# Side chains for a mixed loop and helix site on a DUF4286 protein

The site on this bacterial DUF4286 family protein posed a mixed chemical problem. A binder had to cover aromatic and aliphatic side chains, satisfy exposed loop backbone, and accommodate arginine and lysine, whose greasy stems end in charges.

Target sequence: MAKYAFIVLTNPVEGKESEYNDWYNRQHIPDVLNVPGFVSAQRFRLADTQMNRDENRAHKYLAIYEIETDDLAGTLKELRARAGTAEIVPSDAIDMKKVATHIFTPVAEKVLASAVSRPRRVA

Starting 64-residue minibinder: MTPDEERVLREARKWLRRKGWSDNFTALEIEKTGNKWKIYILLEGKYYFLFANGFKLTQIWMPV

The two are predicted to dock like this:
């Protein structure tokens, strides 16, 4: 099966951040993971510390999904078919005007720091 | 396109304007189940679903 990273950047509706996080964590993540091919999800909040002081801060939250499928188009079609039903319950607490999504495929295997040989200086 | 589909799209454009969205969308798919509508649209380069009960719009959404 092929692997994909589905990257989703979102924001809560102003004043609804608690409701947005409750819905996302308790309802939405489980709903999406029930779609065949979705194998994991993790959510993150934008950290206070960034590489640059004037970094773009347009999105406060990130969801990273791992997808494993032989048919990405079919997997995404199923996701779309469930949207707005009891299978993927929507929320008014997420700001749909400020959503950015991308899907990536790996170009290499995962590399762990522990697997990297450091060059030695030989005299 | 049926008269009901034309009506729900007109109501959708009004509703979007009231909510502060652009109303300049292309309807790609229109599905009705019972009294509920699910309308797949292209709006300003992005794909959304509009949901309605009868002719009353309730939500704009995309899978996240």
């Amino acid at each position: 099966m092929a692997k994909y990273a589905f990257i989703v950047l979102t924001n809560p509706v102003e004043g609804k951040e608690s409701e947005y996080n409750d819905w996302y964590n308790r309802q939405h993540i489980p709903d999406v993971l029930n779609v065949p091919g979705f194998v994991s999800a993790q959510r993150f909040r934008l950290a206070d510390t960034q590489m640059n002081r004037d970094e773009n801060r347009a999105h406060k939250y990130l969801a990273i999904y791992e997808i494993e499928t032989d048919d990405l188009a079919g997997t995404l079609k199923e996701l779309r078919a469930r949207a707005g039903t009891a299978e993927i319950v929507p929320s008014d607490a997420i700001d749909m005007k400020k959503v950015a999504t991308h899907i990536f495929t790996p170009v290499a295997e995962k590399v762990l720091a522990s697997a990297v040989s450091r060059p030695r200086r030989v005299a | 396109m049926t008269p009901d589909e034309e009506r729900v799209l007109r109501e959708a454009r009004k509703w979007l304007r009231r909510k502060g969205w652009s109303d300049n969308f292309t309807a790609l798919e229109i599905e009705k189940t019972g009294n509920k509508w699910k309308i797949y649209i292209l709006l300003e380069g992005k794909y959304y679903f509009l949901f309605a009960n009868g002719f009353k719009l309730t939500q704009i959404w995309m899978p996240v």

All structures and binding effects here were model predictions, and experiments might show otherwise. Each trial altered the parent sequence, meaning the best design up to that point. Swapped residues belong to the binder, and their contact partners to the target.

## K38I + K46H + F51L

Lys38 hydrogen-bonded to the backbone of target Arg80, Ala81 and Ala83, and Lys46 to that of Val99, while Phe51 rested on Ala83 and Gly84. The variant was predicted to associate far less readily than the parent sequence. No reliable pose emerged. Isoleucine cannot replace lysine's hydrogen bonds, but any of the swaps could have contributed.

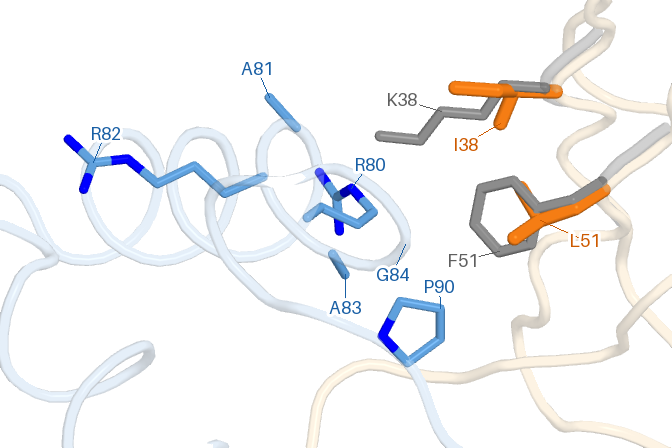
K38I and F51L near target Arg80, Ala81, Ala83 and Gly84, with old side chains gray, new ones orange and target residues blue. Dashes in these pictures mark polar contacts in a single prediction; the text follows the consensus of the predictions, so the two can differ.

## W21Q

Trp21, in a binder loop, lay against target Met96 and Lys97. The swap made the binder's predicted binding worse. Its placement became uncertain, perhaps because glutamine lacks a broad face for covering methionine and the lysine stem.

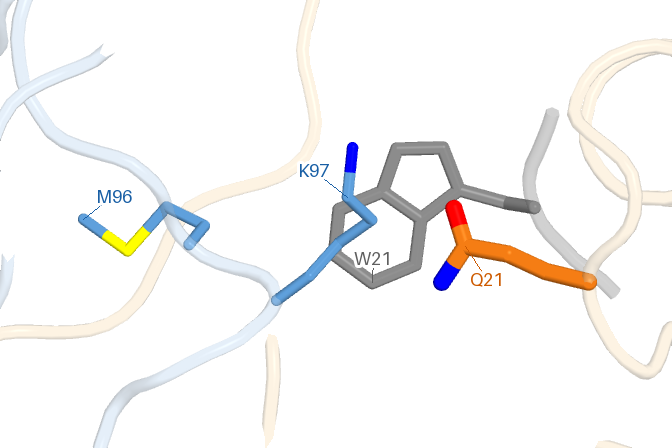
W21Q beside target Met96 and Lys97.

## K38L + T58M + Q59E + M62F

Lys38 bonded to target backbone, and Thr58 had no lasting partner. Gln59 touched Pro90 and hydrogen-bonded to Asp92 and the Ser91 backbone, while Met62 covered Met96 and Val99. Predicted binding deteriorated sharply. The complex could not be placed reliably; lost lysine bonds and a new negative charge near Asp92 were plausible causes.

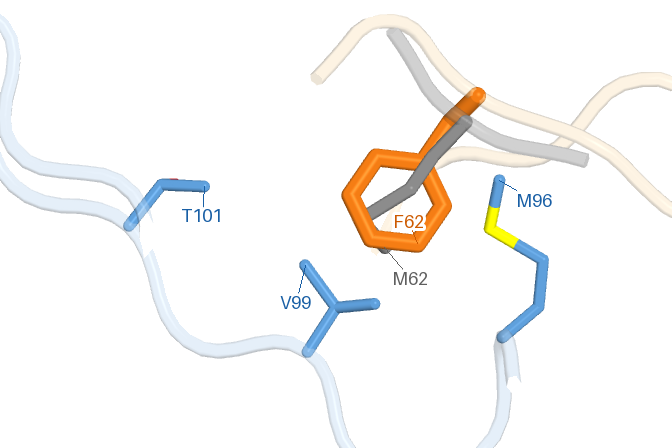
M62F with target Met96, Val99 and Thr101.

## K19M + K38F + Q59M

Lys19, on the binder's helix, grazed target Lys97, while Lys38 and Gln59 supplied hydrogen bonds. These swaps reduced predicted binding. Met19 still grazed Lys97, Phe38 found no stable partner, Met59 kept only Pro90, and binder Tyr40 left Arg80. Nonpolar replacements apparently could not compensate for the missing bonds.

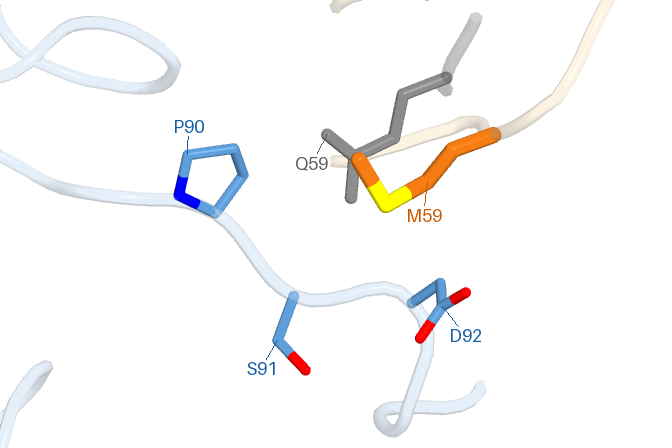
Q59M beside target Pro90, Ser91 and Asp92.

## K46L + F49L + T58S

Lys46 bonded to the target's Val99 backbone, Phe49 covered Arg80 and Ala83, and Thr58 was unengaged. The variant was expected to associate less readily. Leu46 only brushed Val99, Leu49 kept only Arg80, Ser58 stayed free, and binder Gln59 lost Ser91. The lost hydrogen bonds offered one likely explanation.

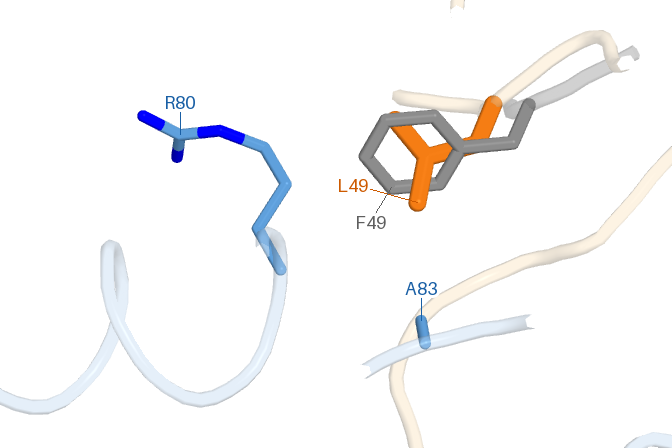
F49L with target Arg80 and Ala83.

## Y40P

Tyr40, on the binder's second strand, leaned on target Arg80. With proline, the binder was predicted to bind about as well as before. Pro40 made no persistent contact, suggesting that the ring's contribution was small. The parent sequence was retained.

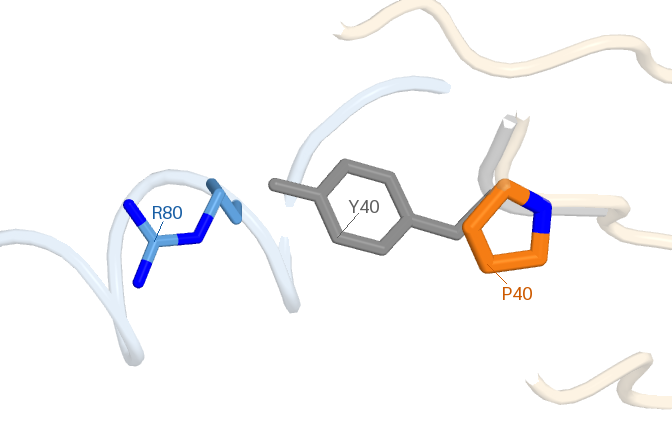
Y40P near target Arg80.

## G20A + K38S + Y48W + T58S

Gly20 made a backbone hydrogen bond to target Lys97, and Lys38 bonded to the backbone around Ala81. Tyr48 skimmed Met96, and Thr58 had no regular partner. Modelled binding deteriorated greatly. No dependable pose remained. Serine was probably too short to substitute for lysine, though the other swaps could not be excluded.

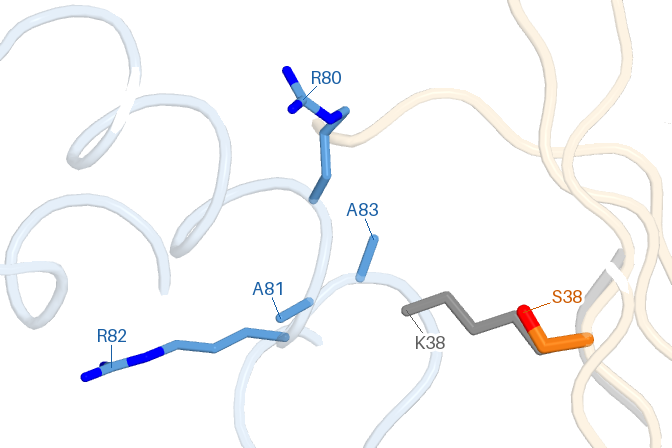
K38S, overlaid on the parent sequence's pose, near target Arg80, Ala81, Arg82 and Ala83.

## F51V

Phe51, on the third strand, covered target Ala83 and Gly84. Valine reduced predicted binding. It probably lacked the reach, since it made no sustained contact. Elsewhere in the binder, Phe49 moved from Arg80 to Gly84, Gln59 lost Ser91, and Met62 lost Met96.

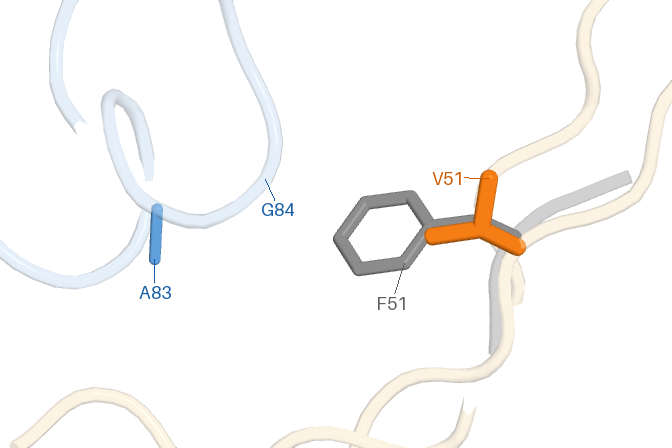
F51V opposite target Ala83 and Gly84.

## F51Y

This swap added a hydroxyl to the ring lying on target Ala83 and Gly84. The variant was predicted to associate less readily. With no trustworthy pose the cause stayed open, although the hydroxyl may have lacked room or a partner.

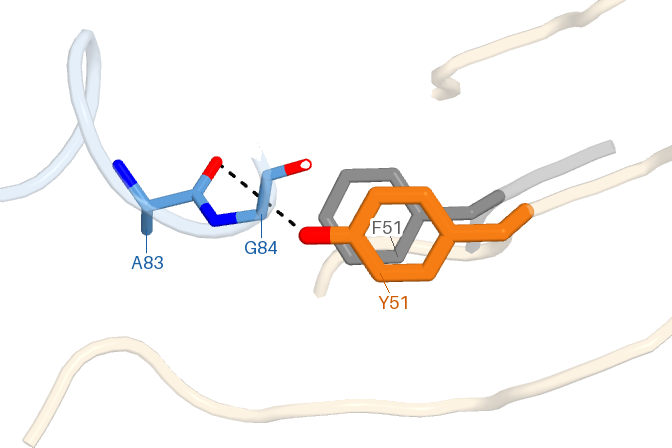
F51Y near target Ala83 and Gly84.

## F51H

Histidine put a smaller, polar ring in place of Phe51 over target Ala83 and Gly84. It made the binder's computed binding worse. His51 kept only Gly84, while binder Gln59 and Val64 lost their bonds to Ser91 and Tyr65. This flat patch seemed to prefer a fully nonpolar ring.

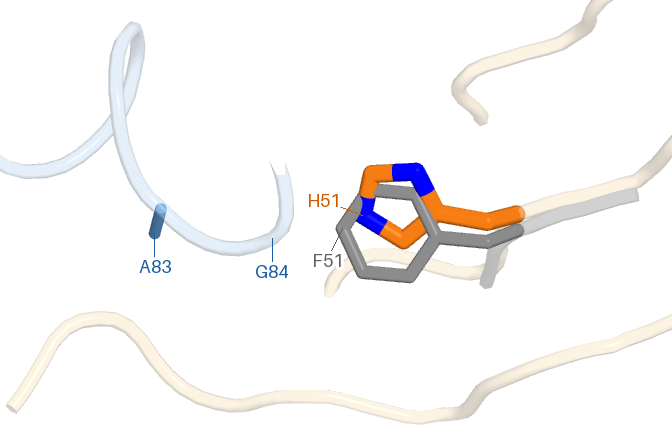
F51H against target Ala83 and Gly84.

## W61F

Trp61, on the fourth strand, sat among target Trp23, His28, Ala83, Ile88, Pro90 and Met96. Predicted binding improved, and the variant became the parent sequence. Phe61 kept all those partners except Ile88, and binder Val64 gained packing on Tyr24. The smaller ring may have let the binder's tail settle more closely.

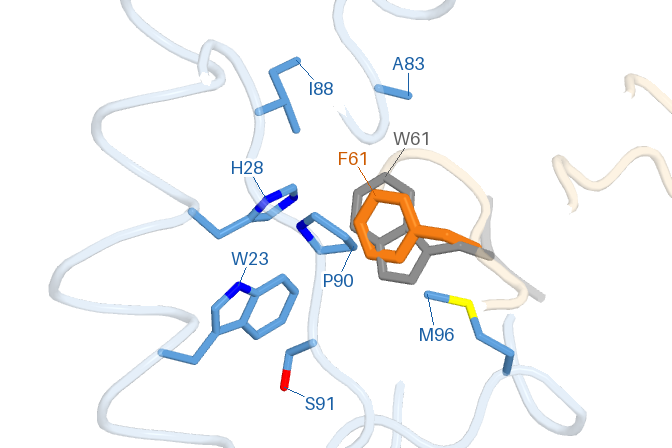
W61F among target Trp23, His28, Ala83, Ile88, Pro90 and Met96.

## Y47E

Tyr47, on the third strand, had no consistent target contact. The swap left predicted binding essentially unchanged and was not adopted. Glu47 only grazed target Arg80, so the opposite charges apparently did not pair productively here.

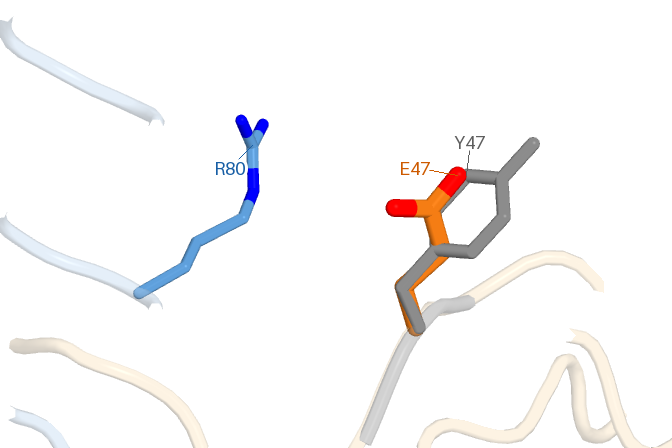
Y47E near target Arg80.

## K19V + F49V + F51V + Q59L

Lys19 brushed target Lys97, the two phenylalanines covered Arg80, Ala83 and Gly84, and Gln59 engaged Pro90 and Ser91. The variant was predicted to associate much less readily. No credible pose was found. F51V had already been unfavorable alone, and shrinking another ring while removing Gln59's amide probably compounded the loss.

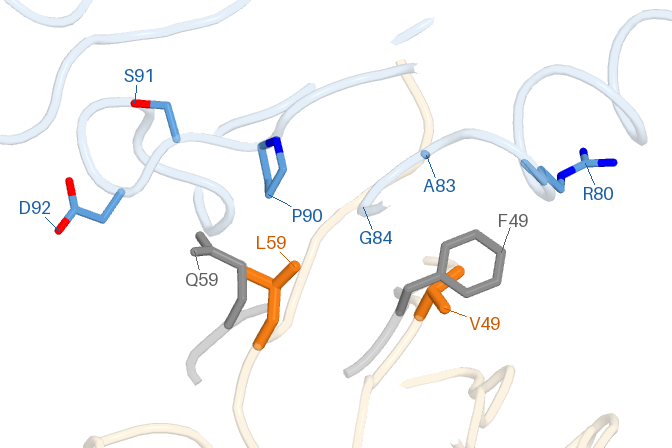
Q59L and F49V near target Arg80, Ala83, Gly84, Pro90 and Ser91.

## E29D + Y40F + Y48F

Glu29 had no stable partner, Tyr40 lay on target Arg80, and Tyr48 on Met96. Together the swaps made the binder bind better in the prediction, and all were carried forward.

Asp29 stayed free, Phe40 lost steady contact, and Phe48 kept Met96. Binder Lys19 gained a backbone bond to Lys97, Phe61 traded Ala83 for Ile88, and Pro63 reached Ala83, while Met62 lost Met96 and Val99. These mixed shifts did not clearly explain the gain.

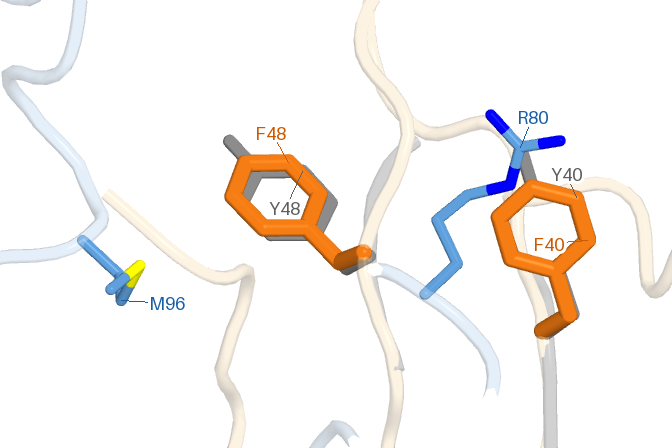
Y48F and Y40F with target Met96 and Arg80.

## K46Q + F49Y + I60L

Lys46 bonded to the target's Val99 backbone, Phe49 covered Arg80 and Ala83, and Ile60 skimmed Met96. Predicted binding deteriorated severely. Gln46 preserved the bond and Leu60 the light touch, but Tyr49 lost Ala83 and binder Lys19 lost its bond to Lys97. Such modest changes did not account for so large a drop.

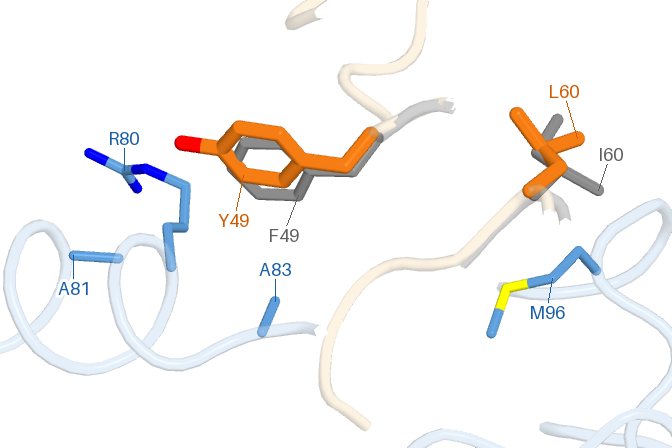
F49Y and I60L near target Arg80, Ala81, Ala83 and Met96.

## K19Q + A27V + Y47E + F49I

Lys19 made a backbone bond to target Lys97, Ala27 and Tyr47 were unengaged, and Phe49 covered Arg80 and Ala83. The combination boosted predicted binding and became the parent sequence.

Gln19 kept the bond, Val27 stayed free, and Ile49 retained Arg80. Glu47 now packed against Arg80 and formed a salt bridge with it. Binder Met62 regained Met96, Pro63 exchanged Ile88 for Arg80, Phe61 exchanged Ile88 for Ala83, and Lys38 lost its Arg80 bond. Since Y47E alone had been neutral, the smaller Ile49 may have made room for the charge pair, though no trial isolated this.

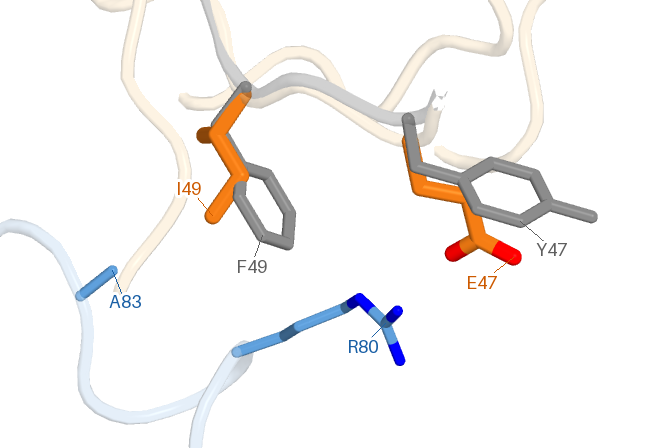
F49I and Y47E beside target Arg80 and Ala83.

## W21I + F40L + K46R + I49V

Trp21 covered target Met96 and Lys97, Phe40 and Ile49 both touched Arg80 in this parent sequence, and Lys46 bonded to Val99. The variant was expected to associate far less readily. Its pose was unresolved. Shrinking several nonpolar side chains probably cost packing, but arginine's own effect was unknown.

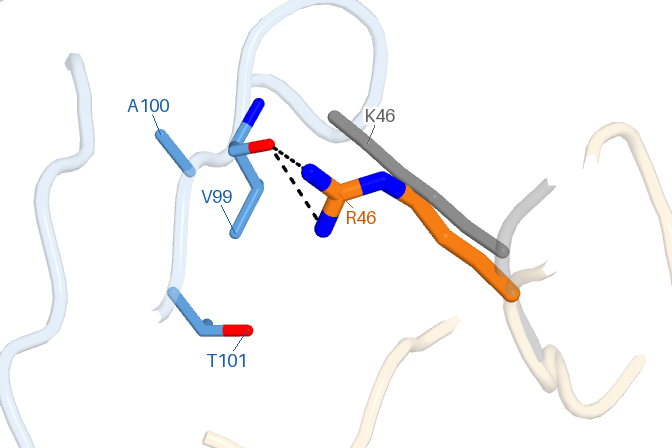
K46R near target Val99, Ala100 and Thr101.

## E47L + I49T + F61W

Glu47 paired with target Arg80, Ile49 packed against it, and Phe61 touched Trp23, Ala83, Pro90 and Met96. These swaps made predicted binding far worse. Leu47 and Thr49 merely brushed Arg80. Trp61 additionally reached Gly84, Ser91 and Ile94, but binder Lys38 and Phe51 lost Ala83, and Phe48 lost Met96. The new contacts apparently could not offset the missing salt bridge and disturbed packing.

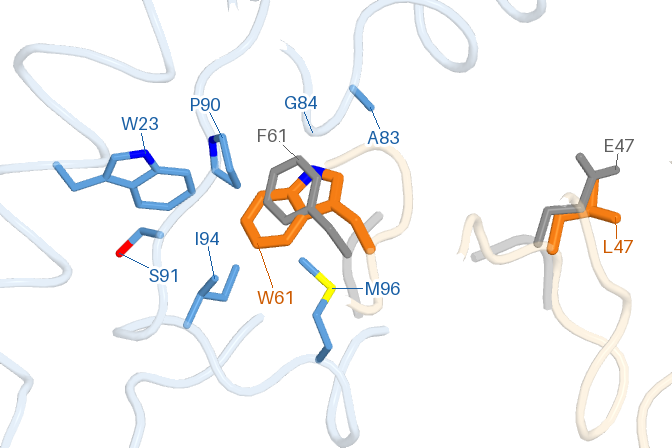
F61W and E47L, with target Trp23, Ala83, Gly84, Pro90, Ser91, Ile94 and Met96.

## The resulting design and the site's preferences

The best design carried K19Q + A27V + E29D + Y40F + Y47E + Y48F + F49I + W61F. It was predicted to bind far better than the start, with a confidently modelled interface.

Final sequence: MTPDEERVLREARKWLRRQGWSDNFTVLDIEKTGNKWKIFILLEGKEFILFANGFKLTQIFMPV

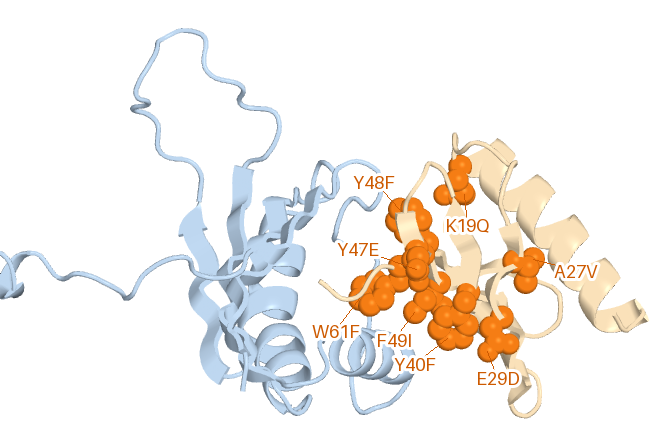
The final complex, with the target pale blue, the binder pale orange and changed side chains as orange spheres.

The predictions favored aromatic side chains at three binder positions, each supported by single swaps: Phe61 among target Trp23, Ala83, Pro90 and Met96; Phe51 over Ala83 and Gly84; and Trp21 against Met96 and Lys97. Around target Arg80, they favored acidic Glu47 together with nonpolar Ile49, while the ring at position 40 appeared dispensable early on.

Binder Lys38, Lys46 and Gln59 donated hydrogen bonds to target backbone. Every variant replacing one was predicted to bind worse, though always alongside other swaps. The binder's Pro63 and Val64 were never varied, but tied its tail to target Leu79, Val8, Tyr24 and Tyr65.

The predictions argued against smaller or more polar residues at position 51, glutamine at 21, tryptophan at 61 and, less directly, giving up the long hydrogen-bond donors.